Nanobody variants against a DUF6841 domain-containing protein from Trichocoleus

A tryptophan on a helix of the target, a DUF6841 domain-containing protein from Trichocoleus, sits at the centre of the site considered here. All structures and outcomes below come from computed predictions of the interface, and none rests on a measured affinity.

Target sequence: MIDDSNNILNTFNQYAKTFESLNPLSVLSFYHYPAILISPDKVVTVKNWIEGFVVFTAVMAELKFRGYAYSEAESLSVDQLSDRLATVKGIVIRFKENRQKLERFGLAYTMRRENDGWKIVVGALYELETSA

Starting nanobody sequence: EVQLVESGGGLVKPGGSLRLSCAASGFTVSKLDMAWFRQAPGKEREFVSAIMKDGEILYARSVKGRFTISRDNAKNSLYLQMNSLRAEDTAVYYCAAYASPDEDTPLPPGVYWGQGTLVTVSS

Predicted complex (target, then binder):
């Protein structure tokens, strides 16, 4: 297996930075289609890039309403499982422009190597336990 | 080099019709997903209609039954027939092509855009 962990991490970080612009068109090419988006509330299948545009328009509109400005990762790790499959796991905080915290959550993304790079196939966000 | 050039926009009264054209070069229109988007002043760009490379046709709910997307492979062009136009249809209309990242394609993956054509629906 060729170790591509730095490319995987860089790709994910590029996606995360691009997401901050809240432009749903800018994030579409980071995904494989079909893709699966998982949140605490629901599981959404995204069959094609048009469905991706619709989903991200709604997600980003809600974030704009809440005053979202940027994210920071508290932790981020890559586990490459094969030449073509990897997971990215981490804890992320969303902030307003004035550095007020909006939410803190875990993420677990499955990425797959395509002809032009690594793409997100599953994007899962989960709530964190505050105590053991 | 990929180019998408829209034409056919203009001023039309409510209830009227327009036909938009998008001439493509640098790829074959039947090999990519093709779409129309629009952007009204002060609003986000929104989906209008698509014809997927497998032939599936999609319409935004607001235009279904009034607009018809088509492509002409011999002219390497995409069209949007717009009937029963309303003031809410006023926007710059953009032709788009999508090269899939998980297919063996001759193009870098992503969305390719034209410069847009203005449609104004006004009495």
């Amino acid at each position: 297996m060729i170790d591509d962990s730095n490319n995987i991490l860089n790709t994910f970080n590029q996606y995360a930075k691009t997401f901050e612009s809240l432009n749903p068109l800018s994030v579409l090419s980071f995904y494989h289609y079909p893709a699966i988006l998982i949140s605490p509330d629901k599981v959404v299948t995204v069959k094609n890039w048009i469905e991706g545009f619709v989903v991200f328009t709604a997600v980003m509109a809600e974030l704009k309403f809440r005053g979202y400005a940027y994210s920071e990762a508290e932790s981020l790790s890559v586990d490459q499982l094969s030449d073509r499959l990897a997971t990215v796991k981490g804890i992320v905080i969303r902030f307003k422009e004035n550095r007020q915290k909006l939410e803190r959550f875990g993420l677990a993304y499955t990425m797959r190597r395509e002809n032009d790079g690594w793409k997100i196939v599953v994007g899962a966000l989960y709530e964190l336990e505050t105590s053991a | 080099e990929v180019q998408l050039v829209e034409s056919g926009g203009g001023l039309v009264k409510p209830g009227g019709s327009l036909r938009l054209s998008c001439a493509a070069s640098g790829f074959t229109v039947s090999k990519l997903d093709m779409a129309w988007f629009r952007q009204a002043p002060g609003k986000e760009r929104e989906f209008v209609s698509a014809i997927m490379k497998d032939g599936e046709i999609l319409y935004a709910r607001s235009v279904k039954g009034r607009f018809t997307i088509s492509r002409d492979n011999a002219k390497n062009s995409l069209y949007l027939q717009m009937n029963s136009l309303r003031a809410e249809d006023t926007a710059v209309y953009y032709c788009a092509a999508y090269a899939s990242p998980d297919e063996d394609t001759p193009l870098p993956p992503g969305v390719y855009w034209g410069q847009g054509t203005l449609v104004t629906v006004s009495s």

Residues are numbered sequentially along each chain, without an antibody numbering scheme. In the starting model, target W49 is surrounded by binder D33, A35, F37, Y98 and V111. The binder's CDR2 lies against target N48 and I50, while its CDR3 reaches target H32, Y33 and the stretch from E114 to K119. Each step tests a mutation against the working design, the best variant up to that point.

Step 1. Y98F, in the binder's CDR3, greatly reduces predicted binding. The tyrosine rests against target Y33 and W49, whereas the phenylalanine variant cannot be placed reliably on the target. Only the hydroxyl is removed, which suggests that it matters, although the contacts show no hydrogen bond to explain why.

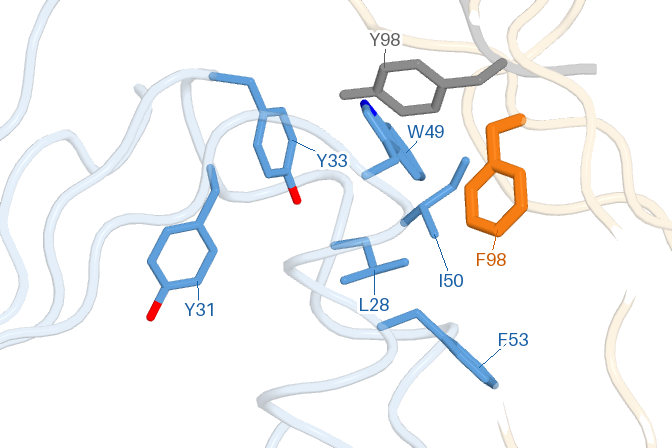
Binder mutation Y98F, with the old side chain in gray, the new one in orange and target residues, including Y33 and W49, in blue. In every panel, a dashed line is a polar contact in that particular model; the text follows the consensus of the predictions, so the two can differ.

Step 2. With V111W in CDR3, predicted binding is sharply reduced. The valine touches target W49, and its replacement leaves the binding arrangement uncertain. A bulky indole may be hard to accommodate beside the target's own.

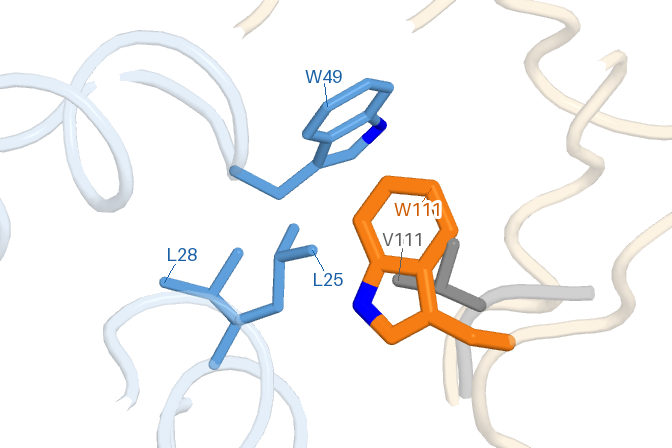
Binder mutation V111W with target L25, L28 and W49.

Step 3. The CDR3 mutation E103S leaves predicted binding essentially unchanged and is not kept. The glutamate has a backbone hydrogen bond with target N115, while serine makes no lasting contact. Binder R45 also loses target L25, and binder F47 loses target F53, at no evident cost.

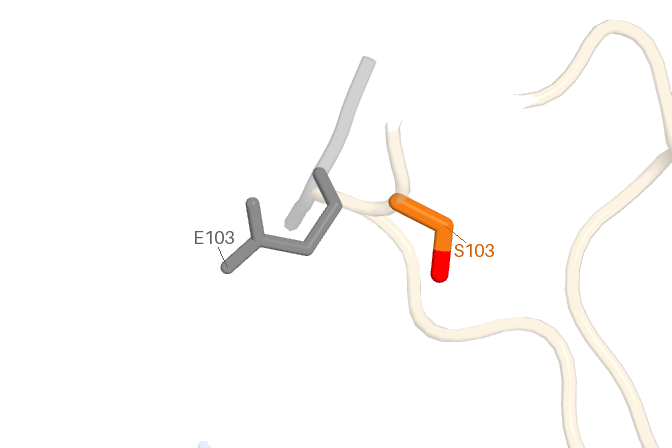
Binder mutation E103S, with the old binder laid onto the new pose.

Step 4. Y98V strongly reduces predicted binding. A short, branched side chain replaces the ring that lies against target Y33 and W49, and no dependable complex emerges. Lost reach may contribute, but step 1 indicates that a ring alone is also insufficient.

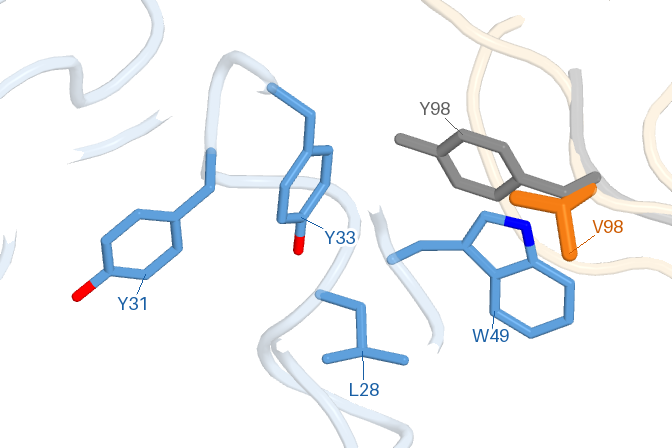
Binder mutation Y98V, laid onto the earlier design's pose, with target L28, Y31, Y33 and W49.

Step 5. For M52T in CDR2, predicted binding is much reduced. Methionine lies against target N48, and the threonine variant has no well-defined position on the target. The long, flexible side chain probably fits this surface in a way that threonine cannot.

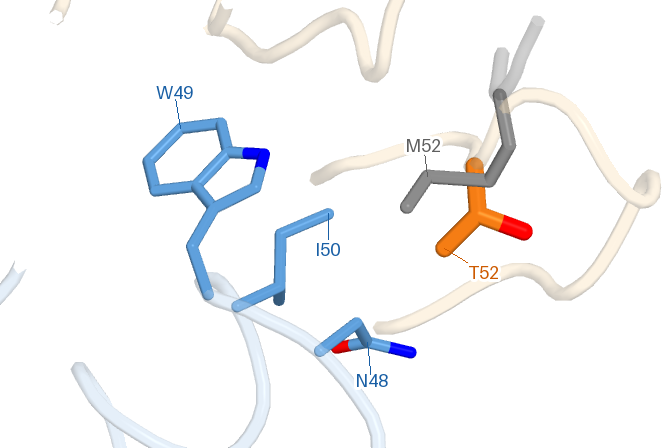
Binder mutation M52T beside target N48, W49 and I50.

Step 6. E103Y leaves predicted binding about the same, so glutamate stays. Tyrosine loses the backbone hydrogen bond with target N115 and finds no stable partner. Target D116 trades binder P109 for P101, while binder R45 and Y98 lose target L25 and Y33, respectively. Together with step 3, this suggests that position 103 contributes little.

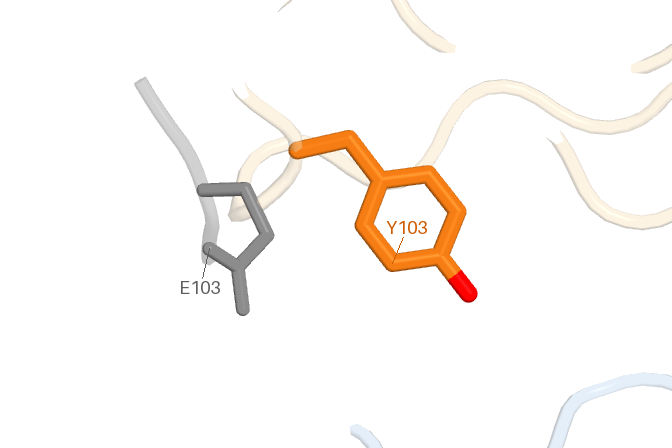
Close-up of binder mutation E103Y.

Step 7. P101S, in CDR3, improves predicted binding and enters the working design. Proline packs against target K119, whereas serine forms a hydrogen bond to target E114. A small hydroxyl donor plausibly suits this acidic residue, and the gain comes even though binder R45 loses contact with target L25.

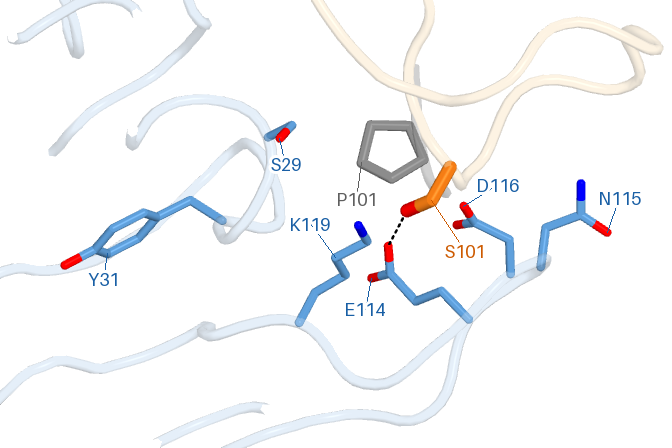
Binder mutation P101S with target residues including E114, N115, D116 and K119.

Step 8. Y98I greatly reduces predicted binding. In the working design the tyrosine contacts target W49, and with isoleucine the complex cannot be modelled with confidence. As phenylalanine and valine fare similarly, hydrophobicity alone appears unable to replace tyrosine.

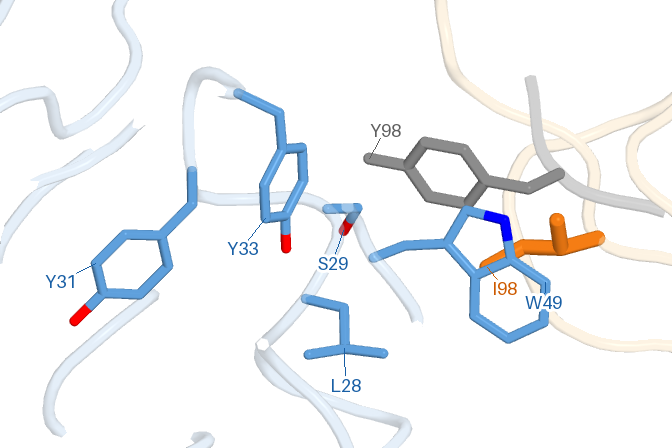
Binder mutation Y98I with target residues including Y31, Y33 and W49.

Step 9. With L58Y in CDR2, predicted binding is improved, and the mutation is carried forward alongside P101S. Leucine touches only target I50. Tyrosine keeps that contact, adds packing against target E51 and hydrogen-bonds to target N48 and E51, so it seems well matched to a spot where nonpolar and polar surfaces meet. Elsewhere, binder R45 regains target L25, and binder S101 adds a backbone hydrogen bond with target N115.

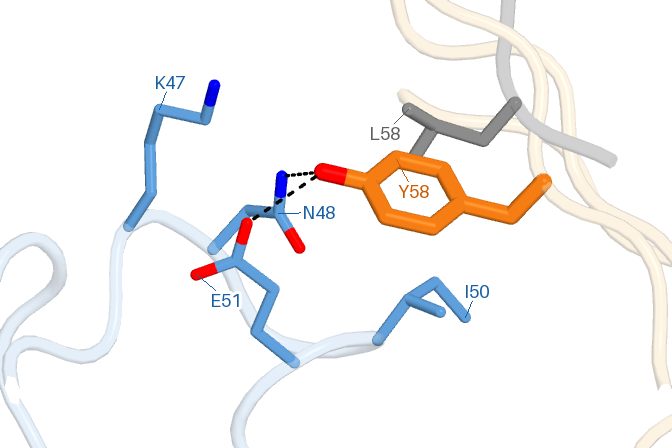
Binder mutation L58Y with target K47, N48, I50 and E51.

Step 10. M52F reduces predicted binding by a wide margin. Methionine now contacts target N48 and I50, and phenylalanine touches these as well as target W49. However, binder Y58 loses its packing against target I50 and its hydrogen bond to E51 while gaining one to target K47, and binder R45 leaves target L25. The rigid ring may win its extra contact by disturbing its neighbour.

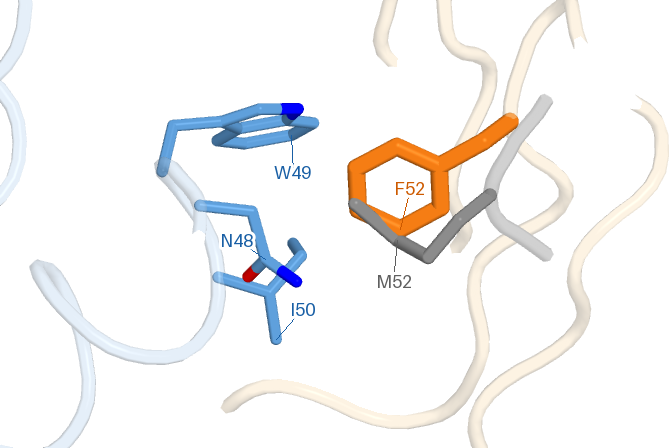
Binder mutation M52F beside target N48, W49 and I50.

Step 11. The CDR1 mutation D33I leaves predicted binding severely reduced. Aspartate both packs against target W49 and hydrogen-bonds to it, presumably at the indole NH. The isoleucine variant yields no reliable placement, perhaps because a nonpolar side chain cannot accept that bond.

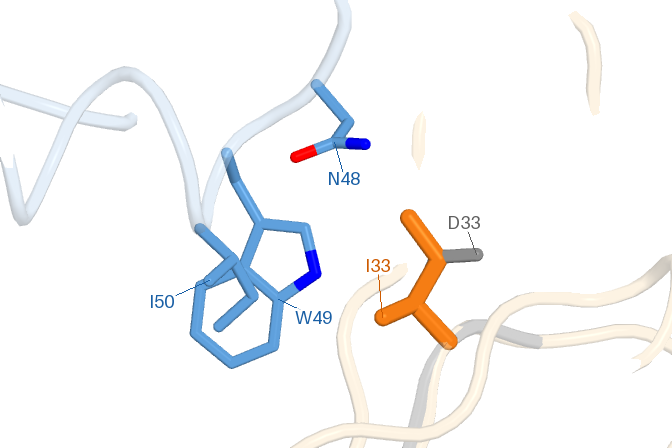
Binder mutation D33I, laid onto the earlier design's pose, with target N48, W49 and I50.

Step 12. Y58F sharply reduces predicted binding. The hydrogen bonds to target N48 and E51 disappear along with the packing against target I50 and E51, and phenylalanine merely grazes N48. Binder F37, R45 and S101 also lose their respective contacts with target I50, L25 and N115. Because only the hydroxyl differs, the benefit in step 9 probably depends on that group.

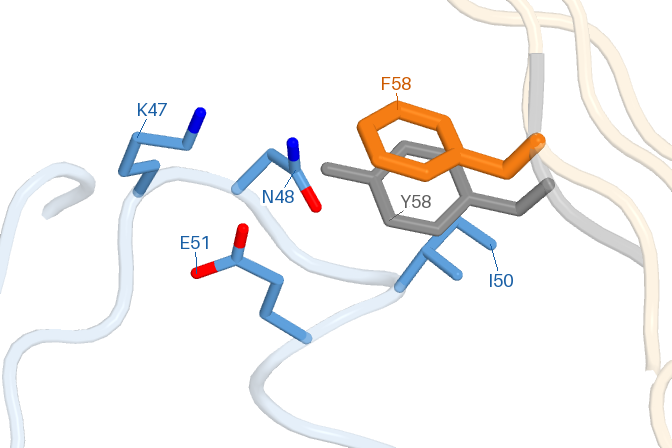
Binder mutation Y58F with target K47, N48, I50 and E51.

Step 13. After D102Y in CDR3, predicted binding is effectively unchanged, and aspartate is retained. Both side chains lie against target H32 and E114. Tyrosine removes a negative charge close to E114 but gives up the hydrogen bond to H32, and these effects may cancel.

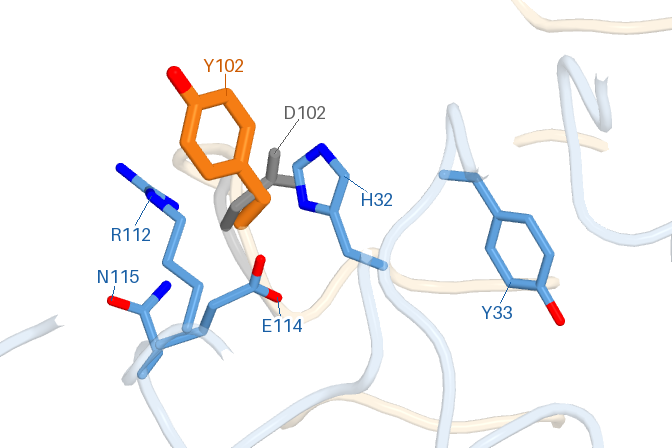
Binder mutation D102Y with target residues including H32, E114 and N115.

Step 14. V111W, now tested with S101 and Y58 in place, again greatly reduces predicted binding. Tryptophan keeps valine's contact with target W49 and also reaches target L25. Binder A50 and M52 gain contact with W49, but binder F37 and A50 lose target I50, and binder Y58 loses its hydrogen bond to target E51. The added bulk appears to shift the interface away from its better fit.

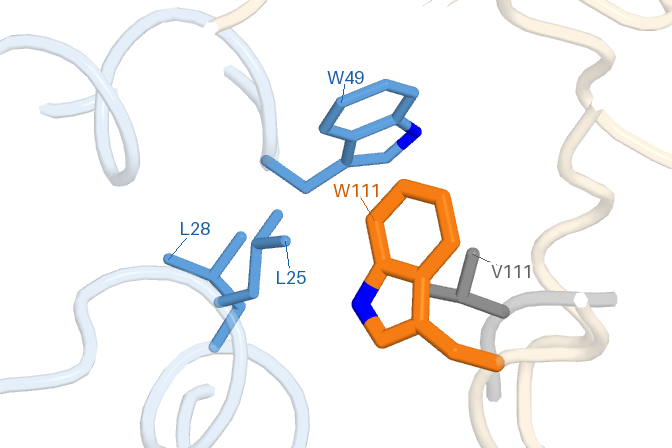
Binder mutation V111W near target L25, L28 and W49.

Step 15. V111I improves predicted binding and joins the working design. Isoleucine rests against target W49 just as valine does, so the contacts alone do not explain the gain. One extra carbon may fill the space more snugly without the disruption seen with tryptophan.

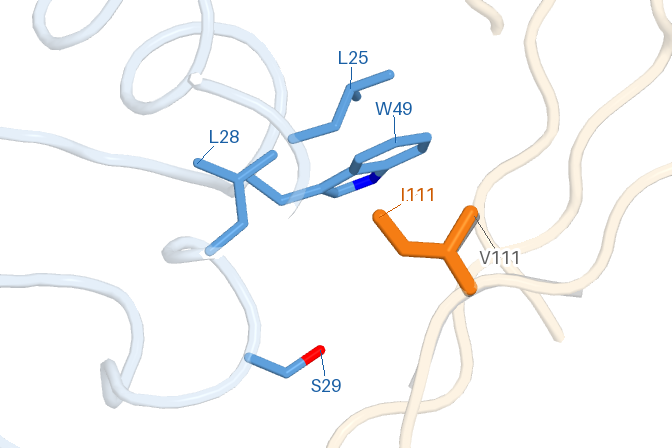
Binder mutation V111I with target L25, L28, S29 and W49.

Step 16. With M52S, predicted binding is strongly reduced. Serine only brushes target N48 and I50, where methionine packs. Binder D33 gains target I50, but binder F37 loses it, binder R45 loses target L25, and binder E56 comes close to the like-charged target E51. With threonine and phenylalanine also disfavored, the position seems to need methionine's combination of length and flexibility.

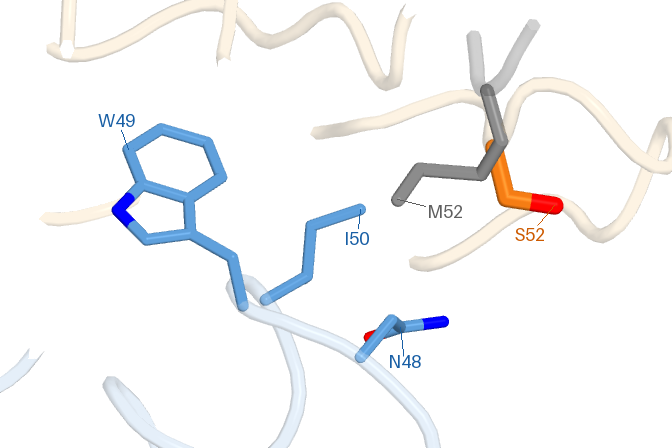
Binder mutation M52S beside target N48, W49 and I50.

Step 17. I111D reduces predicted binding. Isoleucine's packing against target W49 is lost, and aspartate makes no persistent contact in its place. A short, charged side chain is probably a poor partner for the nonpolar surface of the indole.

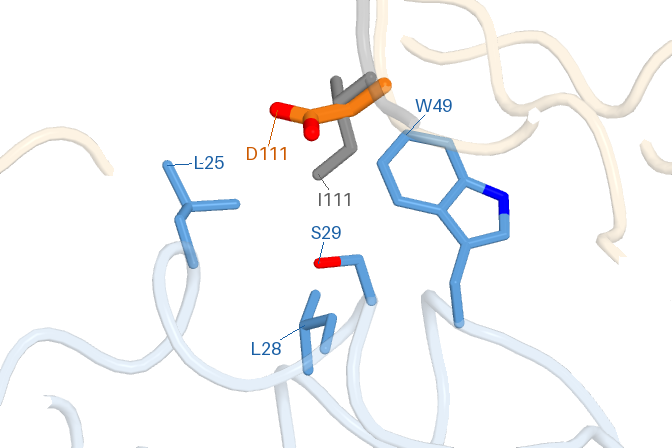
Binder mutation I111D with target L25, L28, S29 and W49.

Step 18. For I111T, predicted binding is greatly reduced. Threonine still touches target W49, and binder D102 no longer sits near the like charge of target E114, so the contacts do not account for the loss. A smaller, more polar side chain may pack less well, though this leaves unexplained why the drop exceeds that with aspartate.

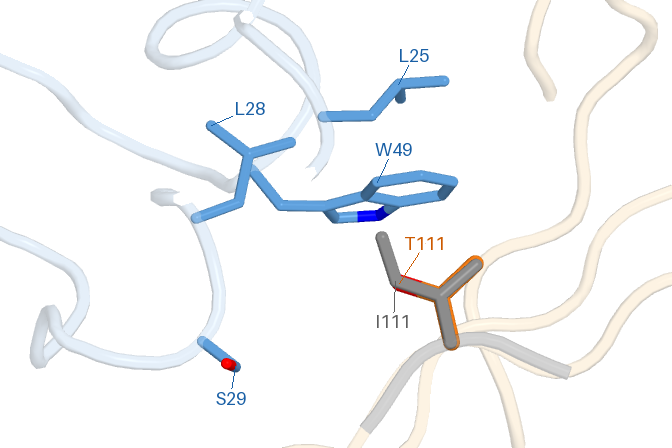
Binder mutation I111T with target L25, L28, S29 and W49.

The best design in the series combines L58Y, P101S and V111I. Its predicted binding is greatly improved over the start, and its interface is modelled with confidence.

Final nanobody sequence: EVQLVESGGGLVKPGGSLRLSCAASGFTVSKLDMAWFRQAPGKEREFVSAIMKDGEIYYARSVKGRFTISRDNAKNSLYLQMNSLRAEDTAVYYCAAYASSDEDTPLPPGIYWGQGTLVTVSS

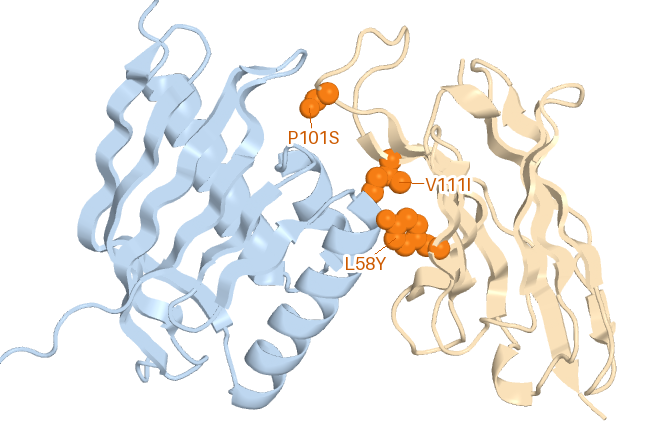
The whole final complex, with the target in pale blue, the binder in pale orange and the side chains that differ from the start as orange spheres.

The predictions favor a binder that encloses target W49 with a hydrogen-bonding aspartate at position 33, tyrosine at 98 and a medium-sized aliphatic side chain at 111, where isoleucine is the best of those tried. Around target N48, I50 and E51, they favor a flexible methionine at binder position 52 and tyrosine, with its hydroxyl, at 58. Serine at binder position 101 supplies a small donor for target E114, while positions 102 and 103 tolerate the substitutions tested.

In the final model, binder framework residues F37, F47, R45 and W113 together cover target L25, W49, I50 and F53, and binder E44 and E56 form salt bridges with target K64 and K47, respectively, although no step mutates these residues. The predictions argue against nonpolar replacements at binder positions 33 and 98, losing the hydroxyl at 58, short polar or rigid aromatic side chains at 52, and very bulky, polar or charged side chains at 111.